# Mutating a minibinder against a glycosyl transferase family 28 protein

The starting design is a 74-residue minibinder with three helices, long loops and a strand. Its target is a glycosyl transferase family 28 C-terminal domain-containing protein from Actinomycetes.

Target sequence: MGIAPERQVWVTFRNGLSESLLEGRRVIWAPFTAPRDLRNFARLVPLARRVLAENTFDEVISTGSSPAVAFLPLAARKGIPSFYIESAARADGPSMTGKIISRFRRIQTFCQYPAWADDRWQYRGSVFDEFAPGEIVPKTPRTAVVSVGTQEGYPFTRLFEKVVPLLAGYDRVLYQTGDADVTHLGIEGVVSLPHAELKDAIRDADVVITHAGVGGALTALGLGKHPIMVARDAAHGEHIDDHQLQVARELDTRELATARSVDSLSAQDLLDASSRSVRTTVPPPFDLRPRMELNGPRGR

Starting design: MTEKEILELAASIDRLDSKTFVSFLKQVYGLKDGDDDDDDFDEEELTFSDEEFDEFFGGPPDGLEATVLIEKES

Structure prediction before any mutation:
Amino acid sequence: MGIAPERQVWVTFRNGLSESLLEGRRVIWAPFTAPRDLRNFARLVPLARRVLAENTFDEVISTGSSPAVAFLPLAARKGIPSFYIESAARADGPSMTGKIISRFRRIQTFCQYPAWADDRWQYRGSVFDEFAPGEIVPKTPRTAVVSVGTQEGYPFTRLFEKVVPLLAGYDRVLYQTGDADVTHLGIEGVVSLPHAELKDAIRDADVVITHAGVGGALTALGLGKHPIMVARDAAHGEHIDDHQLQVARELDTRELATARSVDSLSAQDLLDASSRSVRTTVPPPFDLRPRMELNGPRGR
Amino acid sequence: MTEKEILELAASIDRLDSKTFVSFLKQVYGLKDGDDDDDDFDEEELTFSDEEFDEFFGGPPDGLEATVLIEKES
Repeated sequence: MGIAPERQVWVTFRNGLSESLLEGRRVIWAPFTAPRDLRNFARLVPLARRVLAENTFDEVISTGSSPAVAFLPLAARKGIPSFYIESAARADGPSMTGKIISRFRRIQTFCQYPAWADDRWQYRGSVFDEFAPGEIVPKTPRTAVVSVGTQEGYPFTRLFEKVVPLLAGYDRVLYQTGDADVTHLGIEGVVSLPHAELKDAIRDADVVITHAGVGGALTALGLGKHPIMVARDAAHGEHIDDHQLQVARELDTRELATARSVDSLSAQDLLDASSRSVRTTVPPPFDLRPRMELNGPRGR
Repeated sequence: MTEKEILELAASIDRLDSKTFVSFLKQVYGLKDGDDDDDDFDEEELTFSDEEFDEFFGGPPDGLEATVLIEKES
């Protein structure tokens, strides 16, 4: 973000990822939220009131989820420049958080896809802008990771049925299967791995195959890998809708990933992806201010 | 509303759906029906699917979602 860390106060949920990523930062841990638990959400409102009353802030920036709904309306009412950035997973419209936030006109709202930008939702870039294609270096792939996250009720068994034969000659393949039943395929899979172990496996892999989700993609991209992203298909009961395909196609257009369906995935795709890499760049500044003057910080 | 009143209101809701959640937000933020330029929470229908509710109230998403407050430069 280009803002000195000592000026930042973070509000988020405590878990293994957030504790790791925010080590050394000032964090206010939001009350744990369980599915449909309004009481834990309701506790966020008094928390937001206290934080905003006891401190002076130049601006508030949120990427979601429920803490955005607690903090941004109150900050905006106090005249603090307030910004909401919709998730990169939202390729065609706002989340529930975004829908709620957009009703508060003082909050500036941003999307990460030009396709659904409009008078209310501004496009000023995306998290993908920090990545660029690396050099193509031909090689014979020897190792792979095939990883799907857990999505209860929507196993992605077809992916493994497709890729196991394609990977049969490889020296090592890690299969993180989630809920998929792979016992008929003659492989040893794991349901899930600790995030650090999955990252180590991805770092060492020639080929990374993942379902078409933003989180798995960003992990692979951050480790310099050009993933193959395979979309689930609602017609096969693999998820509710086809939003994953849009994210995968965006990354394919950027030459950062290869987007495929299970049926279209080929051995040539594995060779092509193994020759590709991703490098991290310094992205253009993410400019959240409109060109007109805002209530908020000066001299930017 | 006081912190105690907000928590009591939340506890009184047996079944959370779009209508009850929007009503909860309106009461917590003191929002009125009618046209208000900057803080209007338009009652024109906000309807959320079960998937949207599960996402909003659910566990951590892919990646880190956070709210960051930026202190004044000294």

All structures and binding effects here are computed, not measured.

The binder's helices cover a hydrophobic, arginine-fringed surface around target Leu38, Phe41, Met96 and Ile100, while its strand pairs with two target strands. Each variant mutates the template, meaning the best binder so far.

## Asp50 to Met, Thr67 to Ile

If we make these mutations, do we lose affinity?

Result: No, predicted affinity is roughly kept, and the template stands. Met50 still touches target Arg36 but cannot form aspartate's salt bridge. In the strand, Ile67 keeps its backbone pairing and trades a hydrogen bond to target Ser62 for packing against target Val11, Pro67 and Ala68. Gains and losses may cancel.

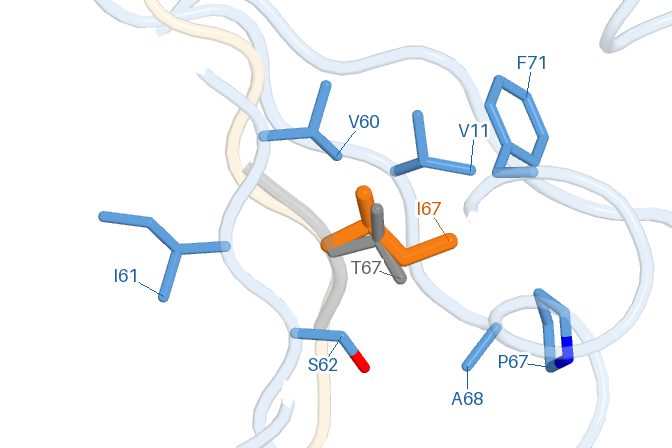
Thr67 to Ile, old side chain gray and new orange, with target residues including Val11, Ser62 and Phe71 in blue. Each close-up shows one of several predicted models, with close polar atoms joined by dashes; the text counts only contacts that most of the models share.

## Glu3 to Pro, Glu51 to Ala

In which direction do these mutations push binding?

Result: Nowhere much; modelled binding stays put, as does the template. In the first helix, Pro3 still rests on target Pro46 but gives up a salt bridge to target Arg50, which seems dispensable. Binder position 51 makes no lasting contact either way.

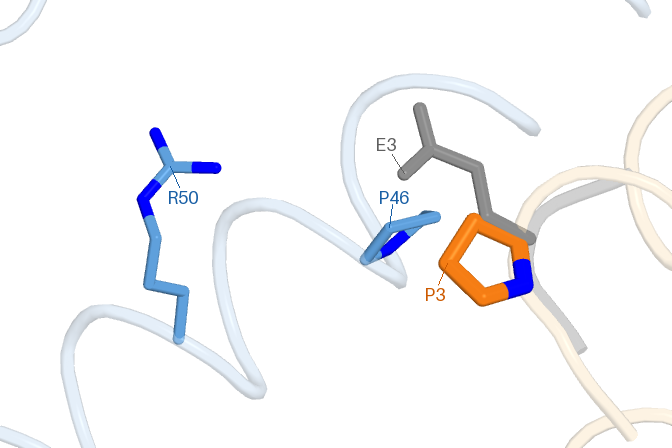
Glu3 to Pro beside target Pro46 and Arg50.

## Phe56 to Met, Leu69 to Trp

Should this pair go into the affinity-maturation round?

Result: No; it is predicted to undermine binding and is dropped. In the third helix, Met56 loses target Phe41 and Thr97 while reaching Ile100. In the strand, Trp69 leaves the side chain of target Val9 for Val51, Leu52 and Ala75. Lost aromatic packing or a crowded strand pocket could be responsible.

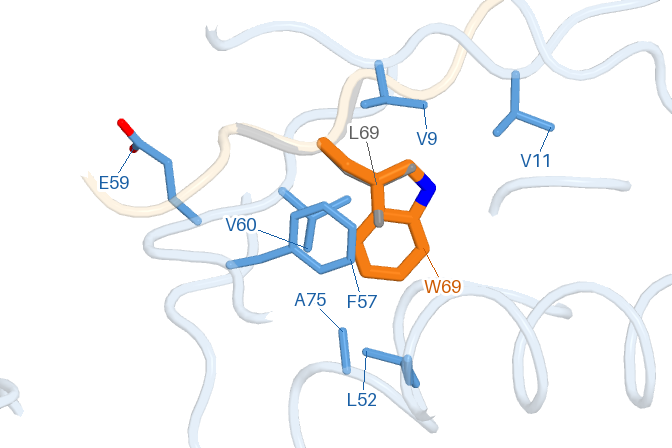
Leu69 to Trp among target Val9, Leu52, Phe57 and Val60.

## Asp38 to Glu, Gly63 to Val

What verdict describes this variant's predicted effect on binding?

Result: Improvement. This variant becomes the template. Binder Asp38 only grazes target Arg105, whereas the longer glutamate forms a salt bridge with target Arg106. Val63 brushes target Leu17, Gly215 and Leu218, and may stiffen its loop relative to glycine. Neither mutation can be credited alone.

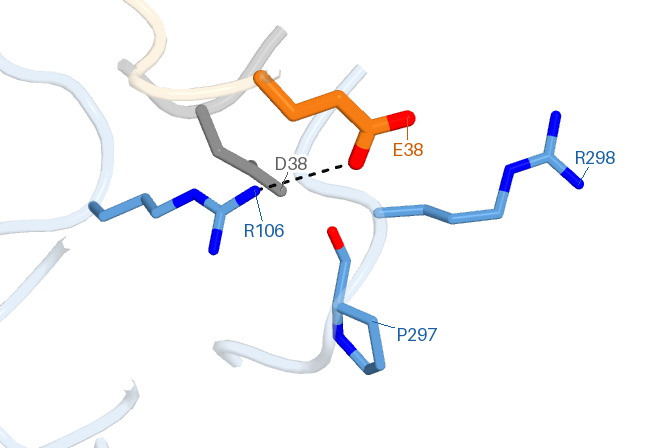
Asp38 to Glu with target Arg106, Pro297 and Arg298.

## Leu31 to Ile, Glu52 to Asp

Do these mutations make this a weaker binder?

Result: No, computed binding is essentially unchanged, so the template remains. Loop residue Ile31 still meets target Phe104, and Asp52 in the third helix preserves both the contact with target Met96 and the salt bridge to Lys99. Conserving the chemistry apparently suffices.

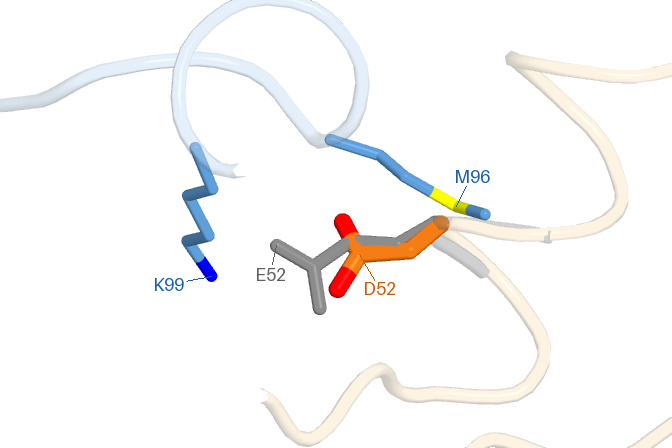
Glu52 to Asp beside target Met96 and Lys99.

## Pro60 to Ile, Asp62 to Glu

If we make these loop mutations, does affinity fall?

Result: No, predicted affinity holds about level, and the template is retained. Ile60 loses proline's packing against target Phe13, Asn15 and Phe32, while binder position 62 only skims the target with either acid. A new backbone hydrogen bond between binder Phe56 and target Ser66 may compensate.

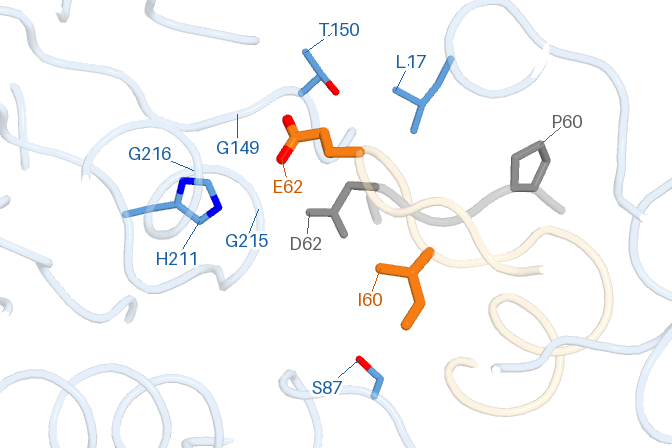
Pro60 to Ile and Asp62 to Glu with target Leu17, Ser87 and Gly215.

## Leu7 to Asn, Phe53 to Lys

Which way does this pair push binding?

Result: Downward, by prediction, so neither mutation is kept. Asn7 scarcely reaches target Ala42 and Arg43, which leucine lies against. Lys53 keeps target Met96 but loses Arg36, and binder Asp50 loses its salt bridge to that arginine. Both helices shed hydrophobic surface, and lysine may repel the arginine; either effect could matter.

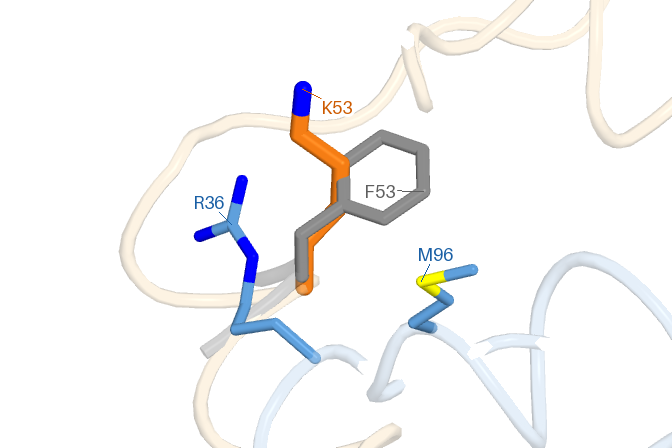
Phe53 to Lys with target Arg36 and Met96.

## Glu38 to Arg, Glu55 to Gln

Do these mutations belong in the affinity-maturation round?

Result: Optional; modelled binding seems unaffected, and the template stays. Binder Arg38 replaces the salt bridge to target Arg106 with a backbone hydrogen bond, and Gln55 lets go of target Arg90. Neither charge pair looks essential, which cautions against attributing the earlier gain to the Arg106 bridge.

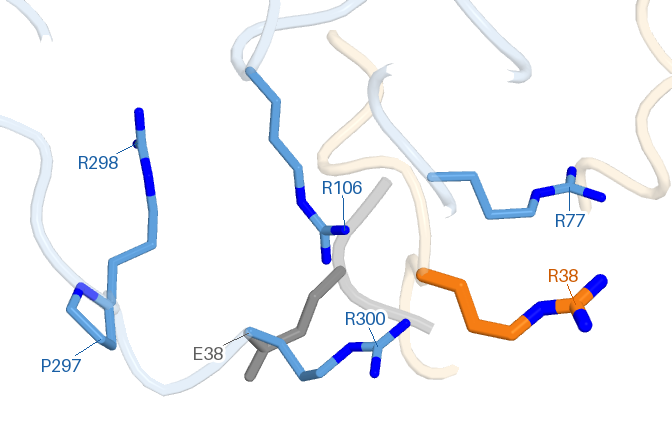
Glu38 to Arg with target Arg77, Arg106 and Arg298.

## Leu46 to Asp, Glu71 to Val

What is the computed consequence for binding?

Result: Decline. The variant is set aside. Loop residue Leu46 lies against target Lys99, Ile100 and Arg103, whereas aspartate offers only a salt bridge to Arg103. Val71 keeps its backbone hydrogen bonds but loses packing with target Arg7 and Val9, plus the salt bridge to Arg26. The new charge pair apparently cannot repay these losses.

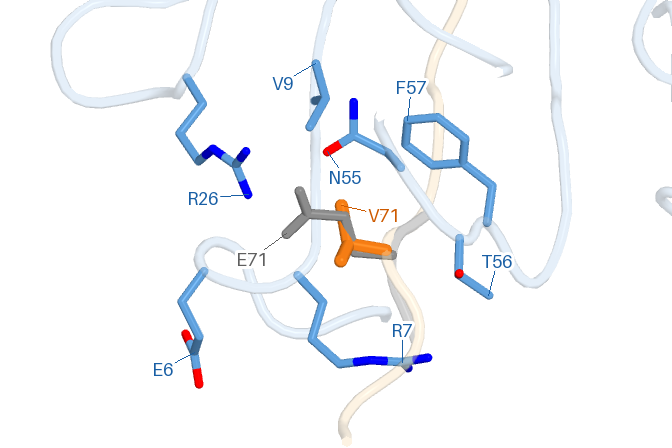
Glu71 to Val among target Arg7, Val9, Arg26 and Phe57.

## Ala11 to Asp, Asp39 to Phe

Does this pair weaken the binder's hold on the target?

Result: No, it is predicted to strengthen it, and this variant becomes the template. In the first helix, Asp11 forms a salt bridge with target Arg39, where alanine has no stable contact. In the loop, Phe39 exchanges a salt bridge to target Arg77 for packing against Arg103 and Phe104, while binder Glu38 switches from target Arg106 to Arg77. The added charge pair and the aromatic ring may both contribute.

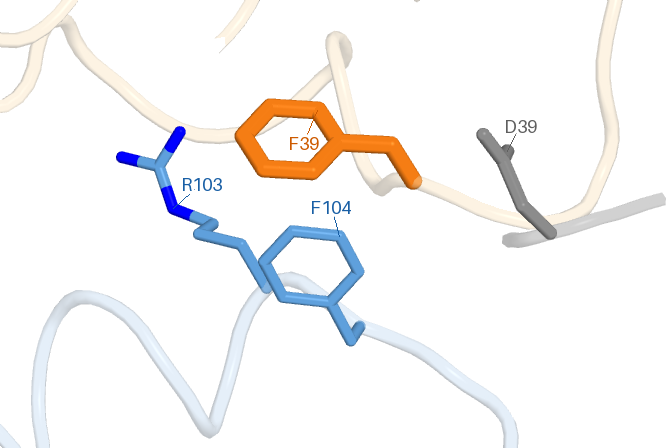
Asp39 to Phe beside target Arg103 and Phe104.

## Glu52 to Leu, Phe53 to Tyr

If we mutate these third-helix neighbours, do we lose affinity?

Result: Yes, predicted affinity falls sharply, and the pair is discarded. Leu52 loses the salt bridge to target Lys99 and close contact with Met96. Tyr53 keeps phenylalanine's partners, target Arg36 and Met96, but binder Asp50 loses its bonds to Arg36. Removing the acid or accommodating a hydroxyl may be costly, though the contacts do not fully explain so large a drop.

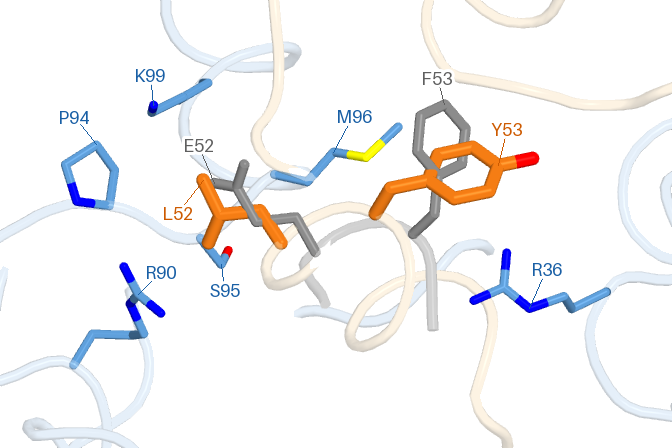
Glu52 to Leu and Phe53 to Tyr with target Arg36, Met96 and Lys99.

## Ile6 to Val, Ala66 to Tyr

In which direction does this variant move binding?

Result: Hardly anywhere in the prediction, so the template carries on. The smaller Val6 keeps target Ala42 but no longer reaches Val45. Just before the strand, Tyr66 retains its backbone hydrogen bonds and contact with target Trp10, and also leans on target Thr63. There seems to be room for a ring, without evident reward.

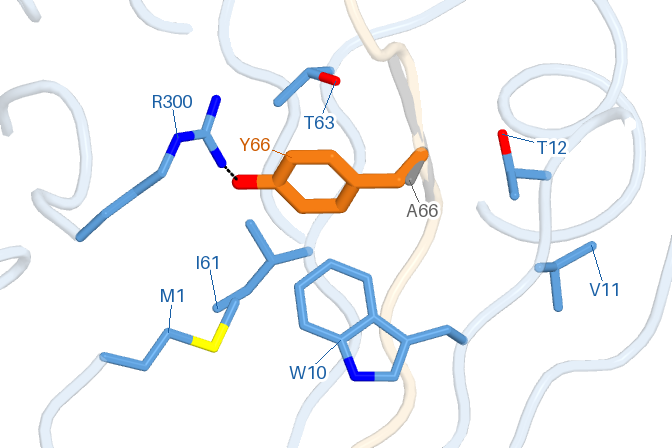
Ala66 to Tyr near target Trp10, Thr12 and Thr63.

## Asp40 to Asn, Glu71 to Ala

Should affinity maturation take up these mutations?

Result: Optional; computed binding is about the same, and the template is unchanged. Asn40 turns a salt bridge with target Arg105 into a hydrogen bond. Ala71 keeps the strand pairing but loses target Val9 and Arg26, as valine does. This suggests that Leu46 to Asp is the costlier half of that earlier pair, although no variant isolates it.

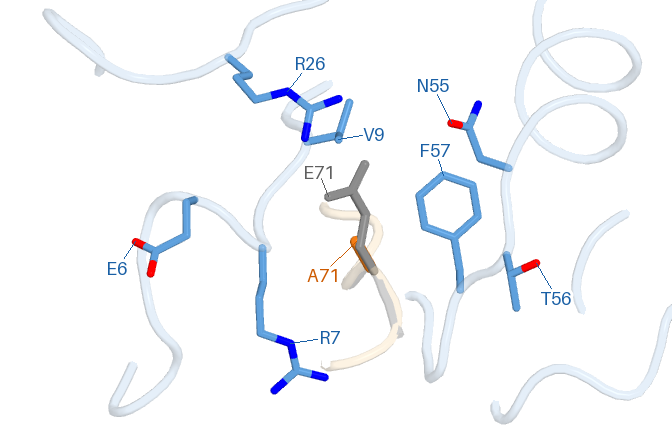
Glu71 to Ala with target Arg7, Val9, Arg26 and Phe57.

## Phe21 to Ile, Phe41 to Gln

Which verdict sums up the expected change in binding?

Result: Decline. Neither mutation is adopted. From the second helix, Phe21 spans target Leu38, Phe41, Met96 and Ile100, while isoleucine reaches only Met96. The binder's own position 41 has little contact before or after, so the loss at position 21 is the likelier cause.

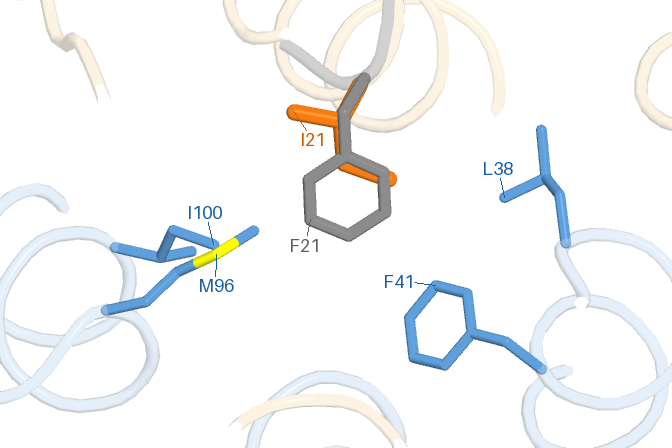
Phe21 to Ile among target Leu38, Phe41, Met96 and Ile100.

## The final design

The best design carries Ala11 to Asp, Asp38 to Glu, Asp39 to Phe and Gly63 to Val. It is predicted to bind far better than the start, with a confidently modelled interface.

Final sequence: MTEKEILELADSIDRLDSKTFVSFLKQVYGLKDGDDDEFDFDEEELTFSDEEFDEFFGGPPDVLEATVLIEKES

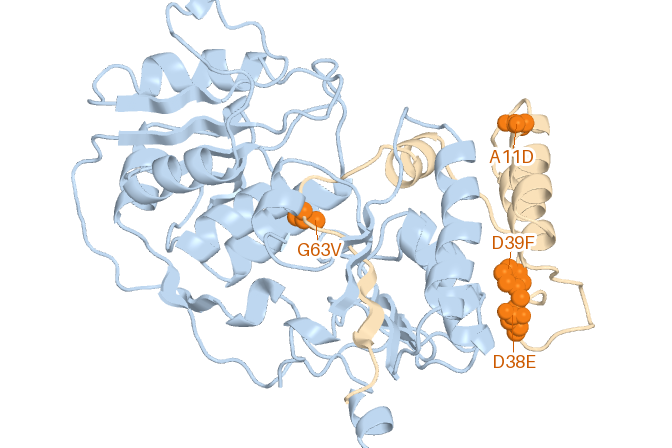
The final complex, target pale blue and binder pale orange, with side chains that differ from the start as orange spheres.

## What does this target want from a binder?

The predictions favor hydrophobic cover around target Leu38, Phe41, Met96 and Ile100: phenylalanines at binder positions 21, 53 and 56, flanked by leucines at 7 and 46. Along binder residues 66 to 71, backbone pairing persists through side-chain changes, with leucine the safer choice at 69.

At the basic rim, they favor acids at binder positions 11 and 52, facing target Arg39 and Lys99, and a ring at 39 against target Arg103 and Phe104. Binder Glu38 and Val63 are favored as a pair, while salt bridges from positions 3, 38, 40, 50, 55 and 71 seem individually expendable.

Because the mutations come in pairs, these assignments are inferences. On that footing, avoid replacing the core phenylalanines, putting polar residues at 7 or 46, enlarging 69, or removing the acid at 52.